# Designing a minibinder for a Halomonas winged helix-turn-helix protein

The target was a winged helix-turn-helix protein from Halomonas.

Target sequence: MKKRFVAPLTEPEQQTLTSAYHHGEKRALRRRAHAILLSDQGHTINQISEILQVRRDAVSRWFKQWEVSGFDGLIHSRPSVTKRTGDGNGHTSV

Starting binder: SPAEIMARIYRNFLRELRRIADNKSLPARDRIVKLYKLKDEAENAVDASGLSDADAIRLENLIDRDFTAAVRRLFREHAEEERRAAQ

The two are predicted to dock like this:
């Protein structure tokens, strides 16, 4: 079975996420940053869900928000709703 | 008490969730945006509540369950709206 992980983190990304995990003001930001770091370290979504005591659906959503918006996607939950294509600025994703 | 704090936060979240999700005067995509803002507000309320980490996680998991179900329903409505618009 195929397991889902985040793409390998660059060094700046690791540093930003590590800082957010240790120093993030909000519990939710610390938890989300931790989840991304655990994935980069090779933990599966199931393992992350168990480690952090959060729903698998939440972990999957954080991975998607990270993939779409990087660190900003972890600070605020942002929807991404795909529209029919208009011009080059008509894209919204969850 | 922790139970009263959790109940107050959860009732407010559910009331607003239903109000937003059922507001047929808005396209499904706009309701989804509002639900994501509601989730951020609920998480902020949990952070400000003084709940233990264990109680906060339990409440956030309940909120996430209901949020996820509502957003999935609205994505289905959005897809239906898109099909009608394409006809």
């Amino acid at each position: 079975m195929k397991k889902r992980f985040v793409a390998p983190l660059t060094e700046p990304e690791q540093q930003t996420l590590t800082s957010a995990y240790h120093h993030g003001e909000k519990r939710a930001l610390r938890r989300r940053a931790h989840a991304i770091l655990l994935s980069d370290q090779g933990h599966t979504i199931n393992q992350i869900s168990e480690i952090l005591q959060v729903r698998r659906d939440a972990v999957s959503r954080w991975f998607k928000q990270w993939e779409v918006s990087g660190f900003d996607g972890l600070i605020h939950s942002r929807p991404s709703v795909t529209k029919r294509t208009g011009d080059g600025n008509g894209h919204t994703s969850v | 008490s922790p139970a009263e704090i959790m109940a107050r936060i959860y009732r407010n979240f559910l009331r607003e969730l239903r109000r937003i999700a059922d507001n047929k005067s808005l396209p499904a995509r706009d309701r989804i945006v509002k639900l994501y803002k509601l989730k951020d507000e609920a998480e902020n309320a949990v952070d400000a509540s003084g709940l233990s980490d264990a109680d906060a996680i339990r409440l956030e998991n309940l909120i996430d369950r209901d949020f996820t179900a509502a957003v999935r329903r609205l994505f289905r409505e959005h897809a239906e709206e898109e099909r009608r618009a394409a006809q």

All structures and binding effects described here were computed, not measured.

## Where helices 2 and 3 meet the target

The first step, Asp64→Glu, lengthened an acid in binder helix 3 that formed salt bridges with target Arg55 and Arg61. Predicted binding was weaker, and the variant had no reliable placement on the target. The charge was unchanged, so the extra methylene may have carried the carboxylate out of position between the arginines.

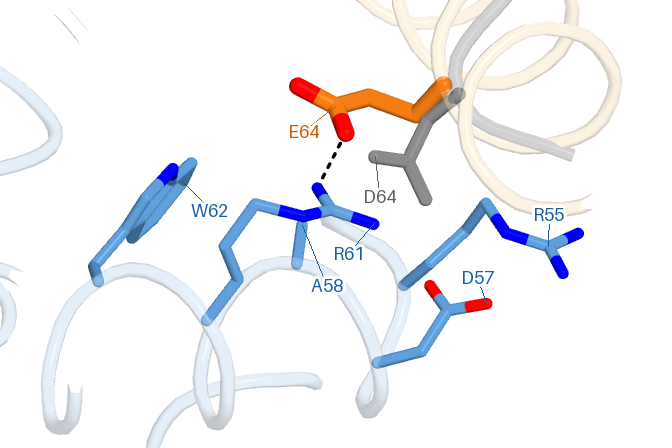
Asp64→Glu near target Arg55 and Arg61, with the old side chain gray, the new one orange and target residues blue. Throughout, dashed lines are the polar contacts of just the one model drawn; a bond that most other predictions lack is treated as absent in the text.

In helix 2, Tyr36→Met replaced a ring lying against target Arg61, Ser77, Arg78 and Pro79. Computed binding went down, leaving the arrangement of the complex uncertain. A flexible methionine probably could not reproduce the fit of the tyrosine ring.

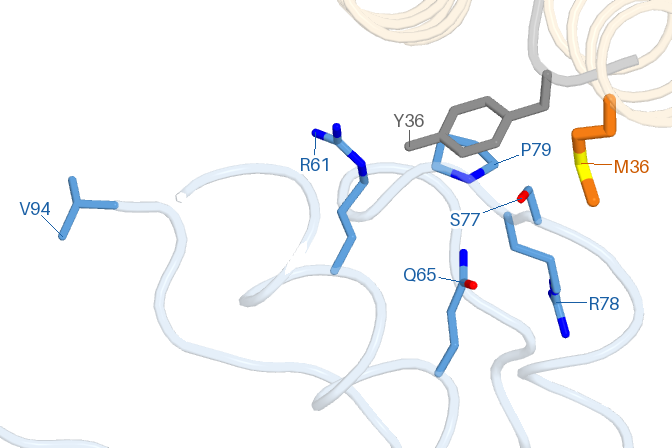
Tyr36→Met with target Arg61, Ser77, Arg78 and Pro79.

Ile57→Ala trimmed a helix 3 side chain that rested on target Gln53. The mutation was predicted to be very harmful. No dependable binding geometry emerged, perhaps because a lone methyl group could not fill the space beside Gln53.

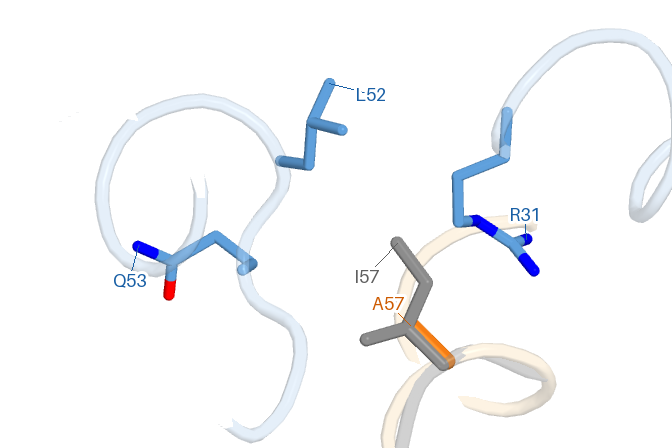
Ile57→Ala, overlaid on the earlier pose, with target Arg31, Leu52 and Gln53.

Asn44→Asp put a charge on a helix 2 residue that hydrogen-bonded to target Lys26. Predicted affinity decreased, and the binder's position became unclear. An acid beside a lysine looks attractive, so the original contact did not explain this result.

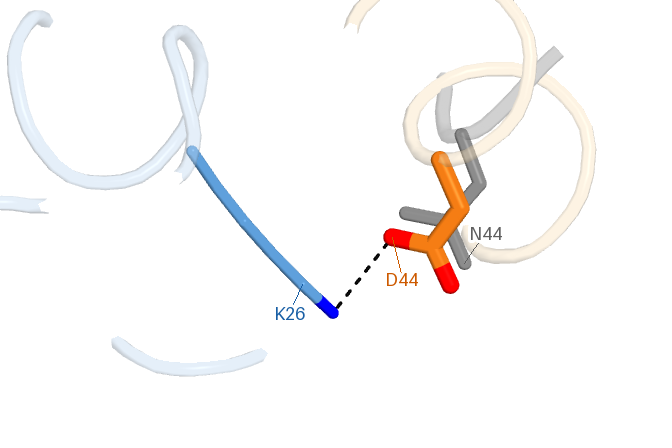
Asn44→Asp beside target Lys26.

## Along helix 3

Arg65→Gly removed a side chain that lay against target Arg55. Computed binding fell sharply, with no well-defined complex. Besides giving up that contact, glycine may have loosened the helix, since it allows the backbone much more freedom.

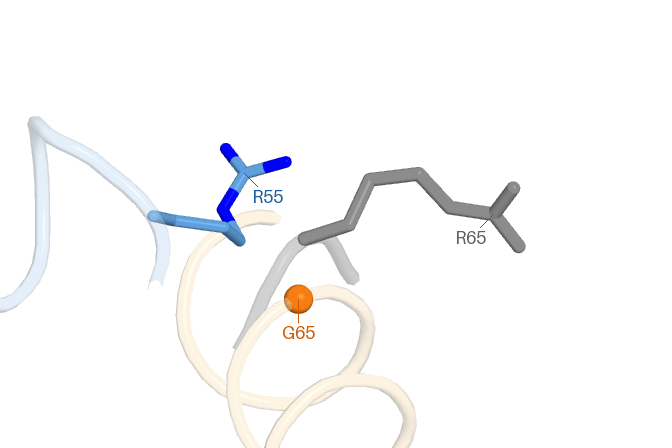
Arg65→Gly beside target Arg55.

The next step, Asp64→Asn/Phe75→Glu, neutralized the acid paired with target Arg55 and Arg61 and replaced a ring touching target Val81 and Val94. Predicted binding was much weaker, and the binder could not be placed with confidence. This step alone could not show which mutation was responsible.

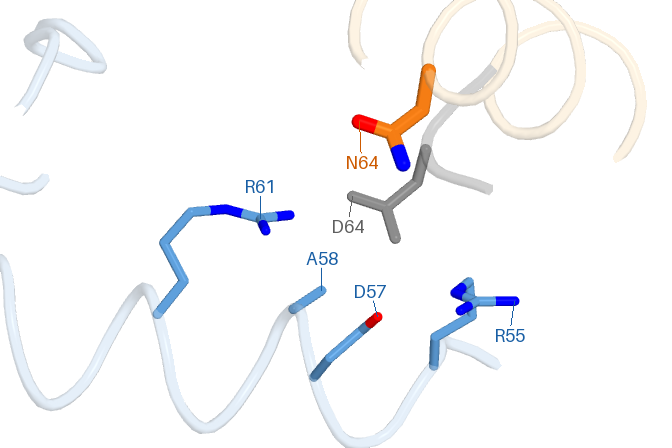
Asp64→Asn with target Arg55, Asp57, Ala58 and Arg61.

Ile57→Trp/Arg72→Gly enlarged the residue on target Gln53 and removed a salt bridge to target Asp57. The pair was predicted to be severely damaging and gave no trustworthy model of the complex. Crowding by tryptophan, the lost charge pair or a glycine within the helix could each have contributed.

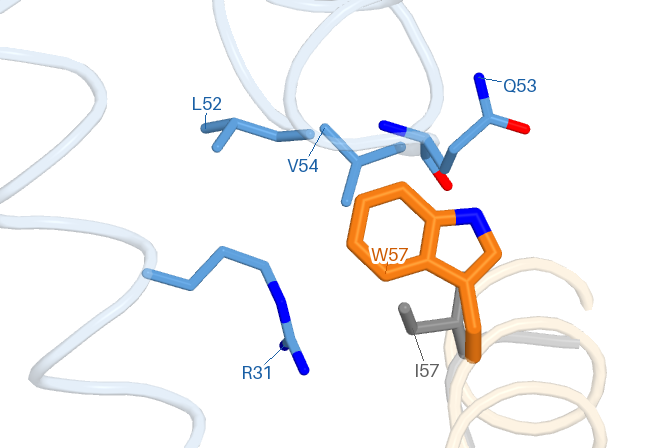
Ile57→Trp, overlaid on the earlier pose, with target Arg31, Leu52, Gln53 and Val54.

Asp53→Pro altered an acid near the start of helix 3 that paired with target Arg27. Predicted affinity decreased greatly, and the docking was unresolved. Proline cannot form that salt bridge, and its ring may also have constrained the backbone unfavorably.

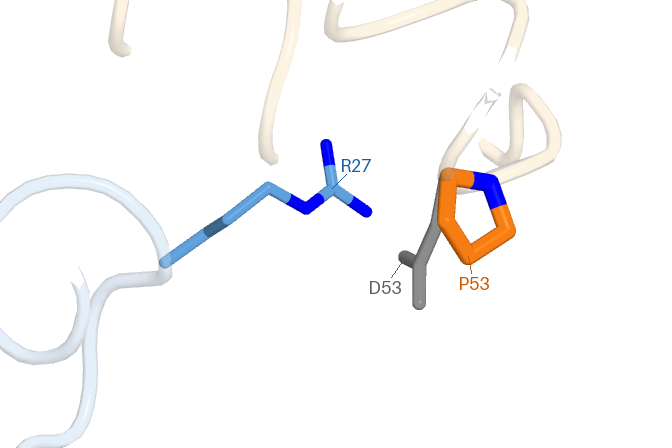
Asp53→Pro, overlaid on the earlier pose, beside target Arg27.

Asp64→Asn was then made alone, keeping roughly the shape of the residue that bridged target Arg55 and Arg61 but removing its charge. Computed binding went far down, without a convincing bound orientation. Taken with the glutamate variant, this suggested that the site needed both a negative charge and a short reach.

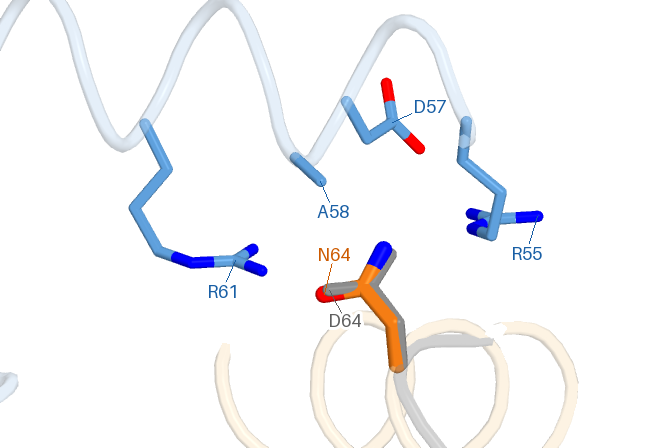
Asp64→Asn, overlaid on the earlier pose, with target Arg55 and Arg61.

## Around Arg27, Arg61 and the target's tail

Lys39→Arg/Asp53→Met kept a positive charge in helix 2 close to target Arg61 and removed the acid's salt bridge to target Arg27. Predicted binding was far weaker, and how the proteins met was uncertain. Losing the acid fitted the proline result, but continued repulsion at position 39 could also have mattered.

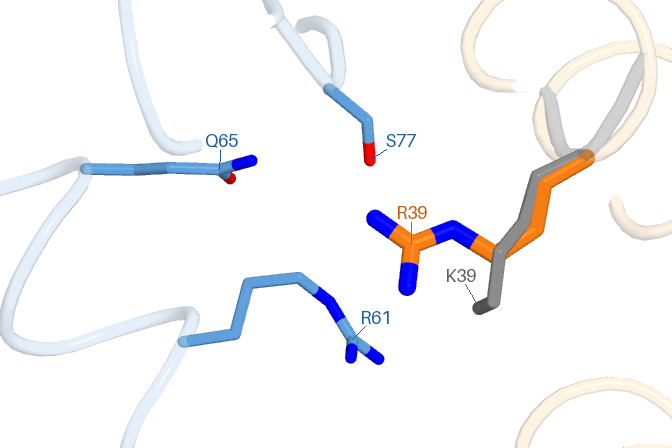
Lys39→Arg, overlaid on the earlier pose, with target Arg61, Gln65 and Ser77.

Asp47→Ser/Ala86→Leu changed another salt-bridge partner of target Arg27, in helix 2, and a residue near the binder's end that had no consistent target contact. The combination was predicted to be very harmful, yielding no reliable complex. The missing acid was the more obvious suspect, although neither mutation was tried separately.

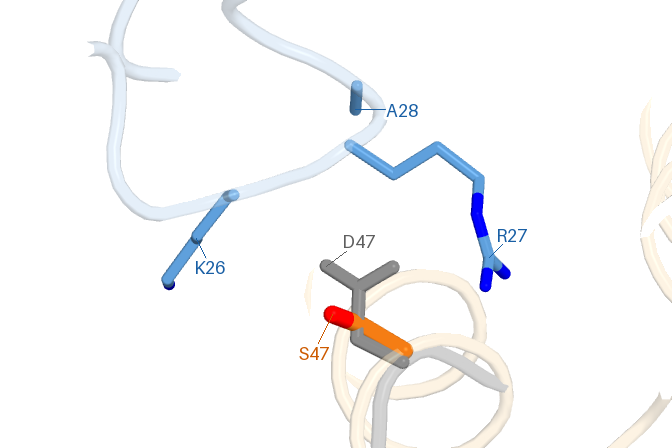
Asp47→Ser, overlaid on the earlier pose, with target Lys26, Arg27 and Ala28.

The starting binder was still the best design so far when Phe75→Glu was made alone, replacing the ring that touched Val81 and Val94 in the target's C-terminal tail. Predicted affinity increased greatly, and the mutation was carried forward. Glu75 made no lasting target contact, and binder Glu82 lost its salt bridge to target Arg84, so the contacts did not account for the gain. Possibly the tail was a poor surface to hold, or the added acid suited this arginine-rich target. The earlier loss with Asp64→Asn/Phe75→Glu now pointed to Asn64.

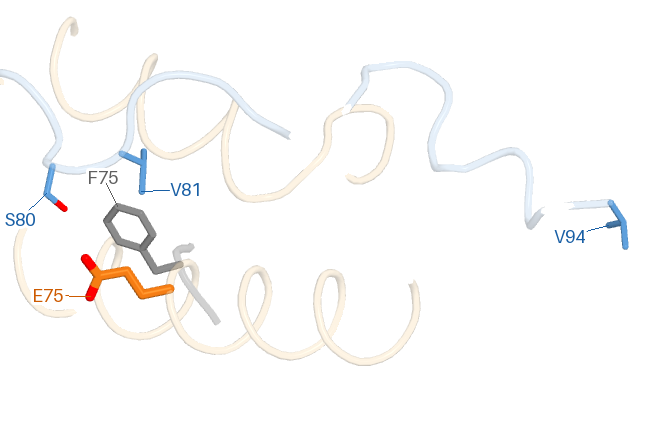
Phe75→Glu with target Ser80, Val81 and Val94.

On this new background, Tyr36→Trp enlarged the ring that met target Arg61, Ser77, Arg78 and Pro79. Computed binding dropped steeply. Tryptophan touched the same residues, and the backbone of binder Leu51 gained a hydrogen bond to target Arg27. However, binder Asp40 lost its packing and a hydrogen bond with target Ser77, and binder Thr68 no longer rested on target Asp57. The larger ring seemed to disturb its surroundings, suggesting, as methionine had, that tyrosine's particular shape mattered.

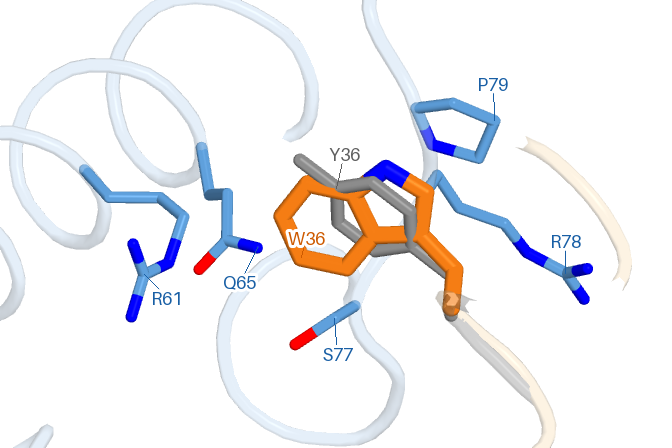
Tyr36→Trp with target Arg61, Ser77, Arg78 and Pro79.

## From target Gln53 to Arg32

Asn61→Lys changed a helix 3 residue that hydrogen-bonded to the backbone of target Gln53 and lay against target Arg55. Predicted binding was much weaker, with no secure placement of the binder. Lysine was probably too long to keep the backbone hydrogen bond, and it brought a positive charge next to an arginine.

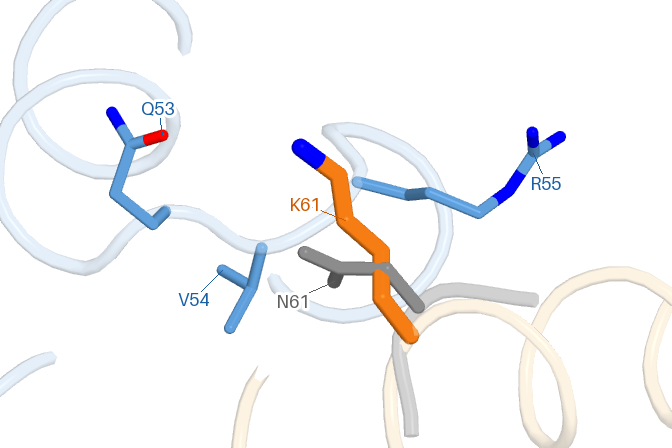
Asn61→Lys with target Gln53, Val54 and Arg55.

Glu43→Arg reversed the charge of a helix 2 residue that formed a salt bridge with target Arg32. The reversal was predicted to be highly damaging, and the bound arrangement was left in doubt. A bulky positive side chain facing Arg32 probably introduced repulsion.

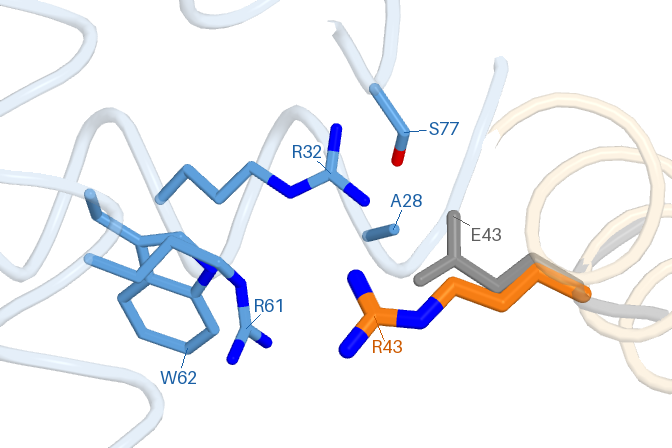
Glu43→Arg, overlaid on the earlier pose, with target Ala28, Arg32 and Arg61.

Ile57→Thr made the residue on target Gln53 smaller and polar while keeping its branched shape. Computed binding went up, and this became the best design so far. Thr57 still rested on Gln53 and added a hydrogen bond to target Arg27. That arginine gained a salt bridge with binder Glu60 and lost the one with binder Asp47. Threonine apparently kept enough of the bulk that alanine lacked while offering a useful hydroxyl.

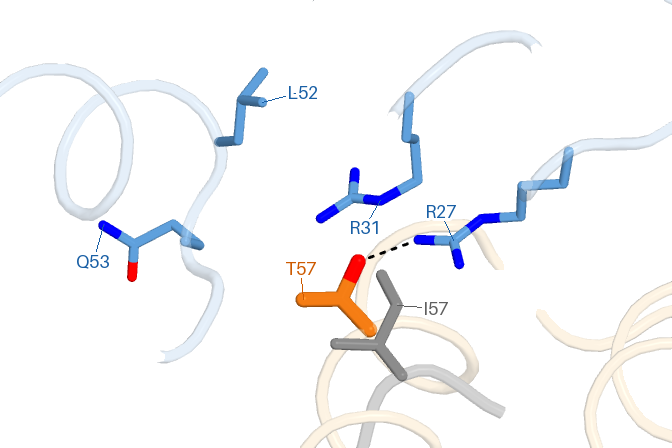
Ile57→Thr with target Arg27, Arg31, Leu52 and Gln53.

Lys39→Leu/Glu43→Leu removed both a positive charge near target Arg32 and Arg61 and the acid paired with Arg32. Together they were predicted to be advantageous, and both were kept. Leu39 only grazed target Arg61 and Ser77, while Leu43 brushed target Ala28 and Arg32. Binder Asp47 and Glu60 now packed against target Arg27, and binder Thr68 lost its hydrogen bond to target Arg61. Relief of repulsion may have outweighed the lost salt bridge, but neither leucine could be credited individually. Because Glu43 proved dispensable here, the damage from Arg43 probably reflected the arginine more than the missing acid.

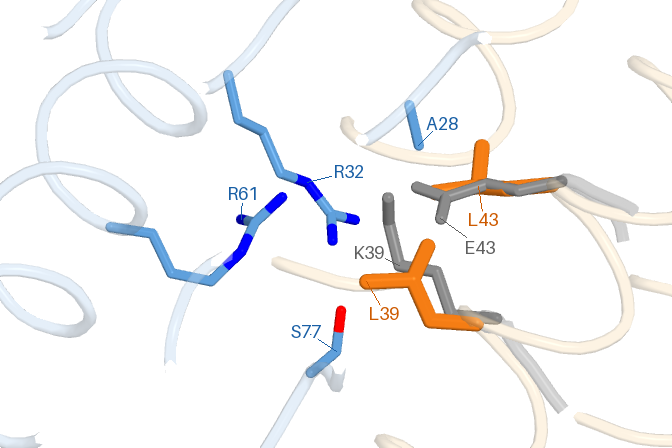
Lys39→Leu/Glu43→Leu with target Ala28, Arg32, Arg61 and Ser77.

## What the target wants from a binder

The best design overall carried Lys39→Leu/Glu43→Leu/Ile57→Thr/Phe75→Glu. Its predicted binding was far stronger than that of the starting binder, and its interface was modelled with confidence.

Final binder: SPAEIMARIYRNFLRELRRIADNKSLPARDRIVKLYKLLDEALNAVDASGLSDADATRLENLIDRDFTAAVRRLEREHAEEERRAAQ

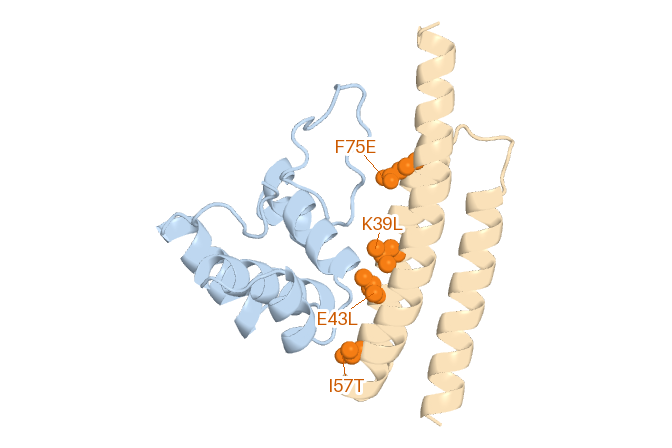
The final complex, with the target pale blue, the binder pale orange and side chains that differ from the start as orange spheres.

The predictions favored a binder that met the target's arginines with well-placed acids and polar groups. Binder position 64 needed a short acid, aspartate, between target Arg55 and Arg61, accompanied by a compact amide at 61 and Arg65 lying against target Arg55. Around target Arg27, the preferred arrangement comprised binder Asp47, Asp53 and Glu60, with a small, branched hydroxyl side chain at 57, although Asp47 was changed only in combination and Glu60 not at all. Tyrosine was the best residue tried at binder position 36, covering target Arg61 and the Ser77–Pro79 loop, with binder Asp40 hydrogen-bonding to Ser77 nearby.

Acids were not favored everywhere. Asparagine was preferred to aspartate at binder position 44, a pair of leucines to the charges at 39 and 43, and a glutamate free of steady contacts to the ring at 75 that held the target's tail. The predictions argued against positive charges facing target Arg32, Arg55 or Arg61, against glycine or proline at the contacting positions tried in helix 3, and against lengthening Asp64 or enlarging Tyr36.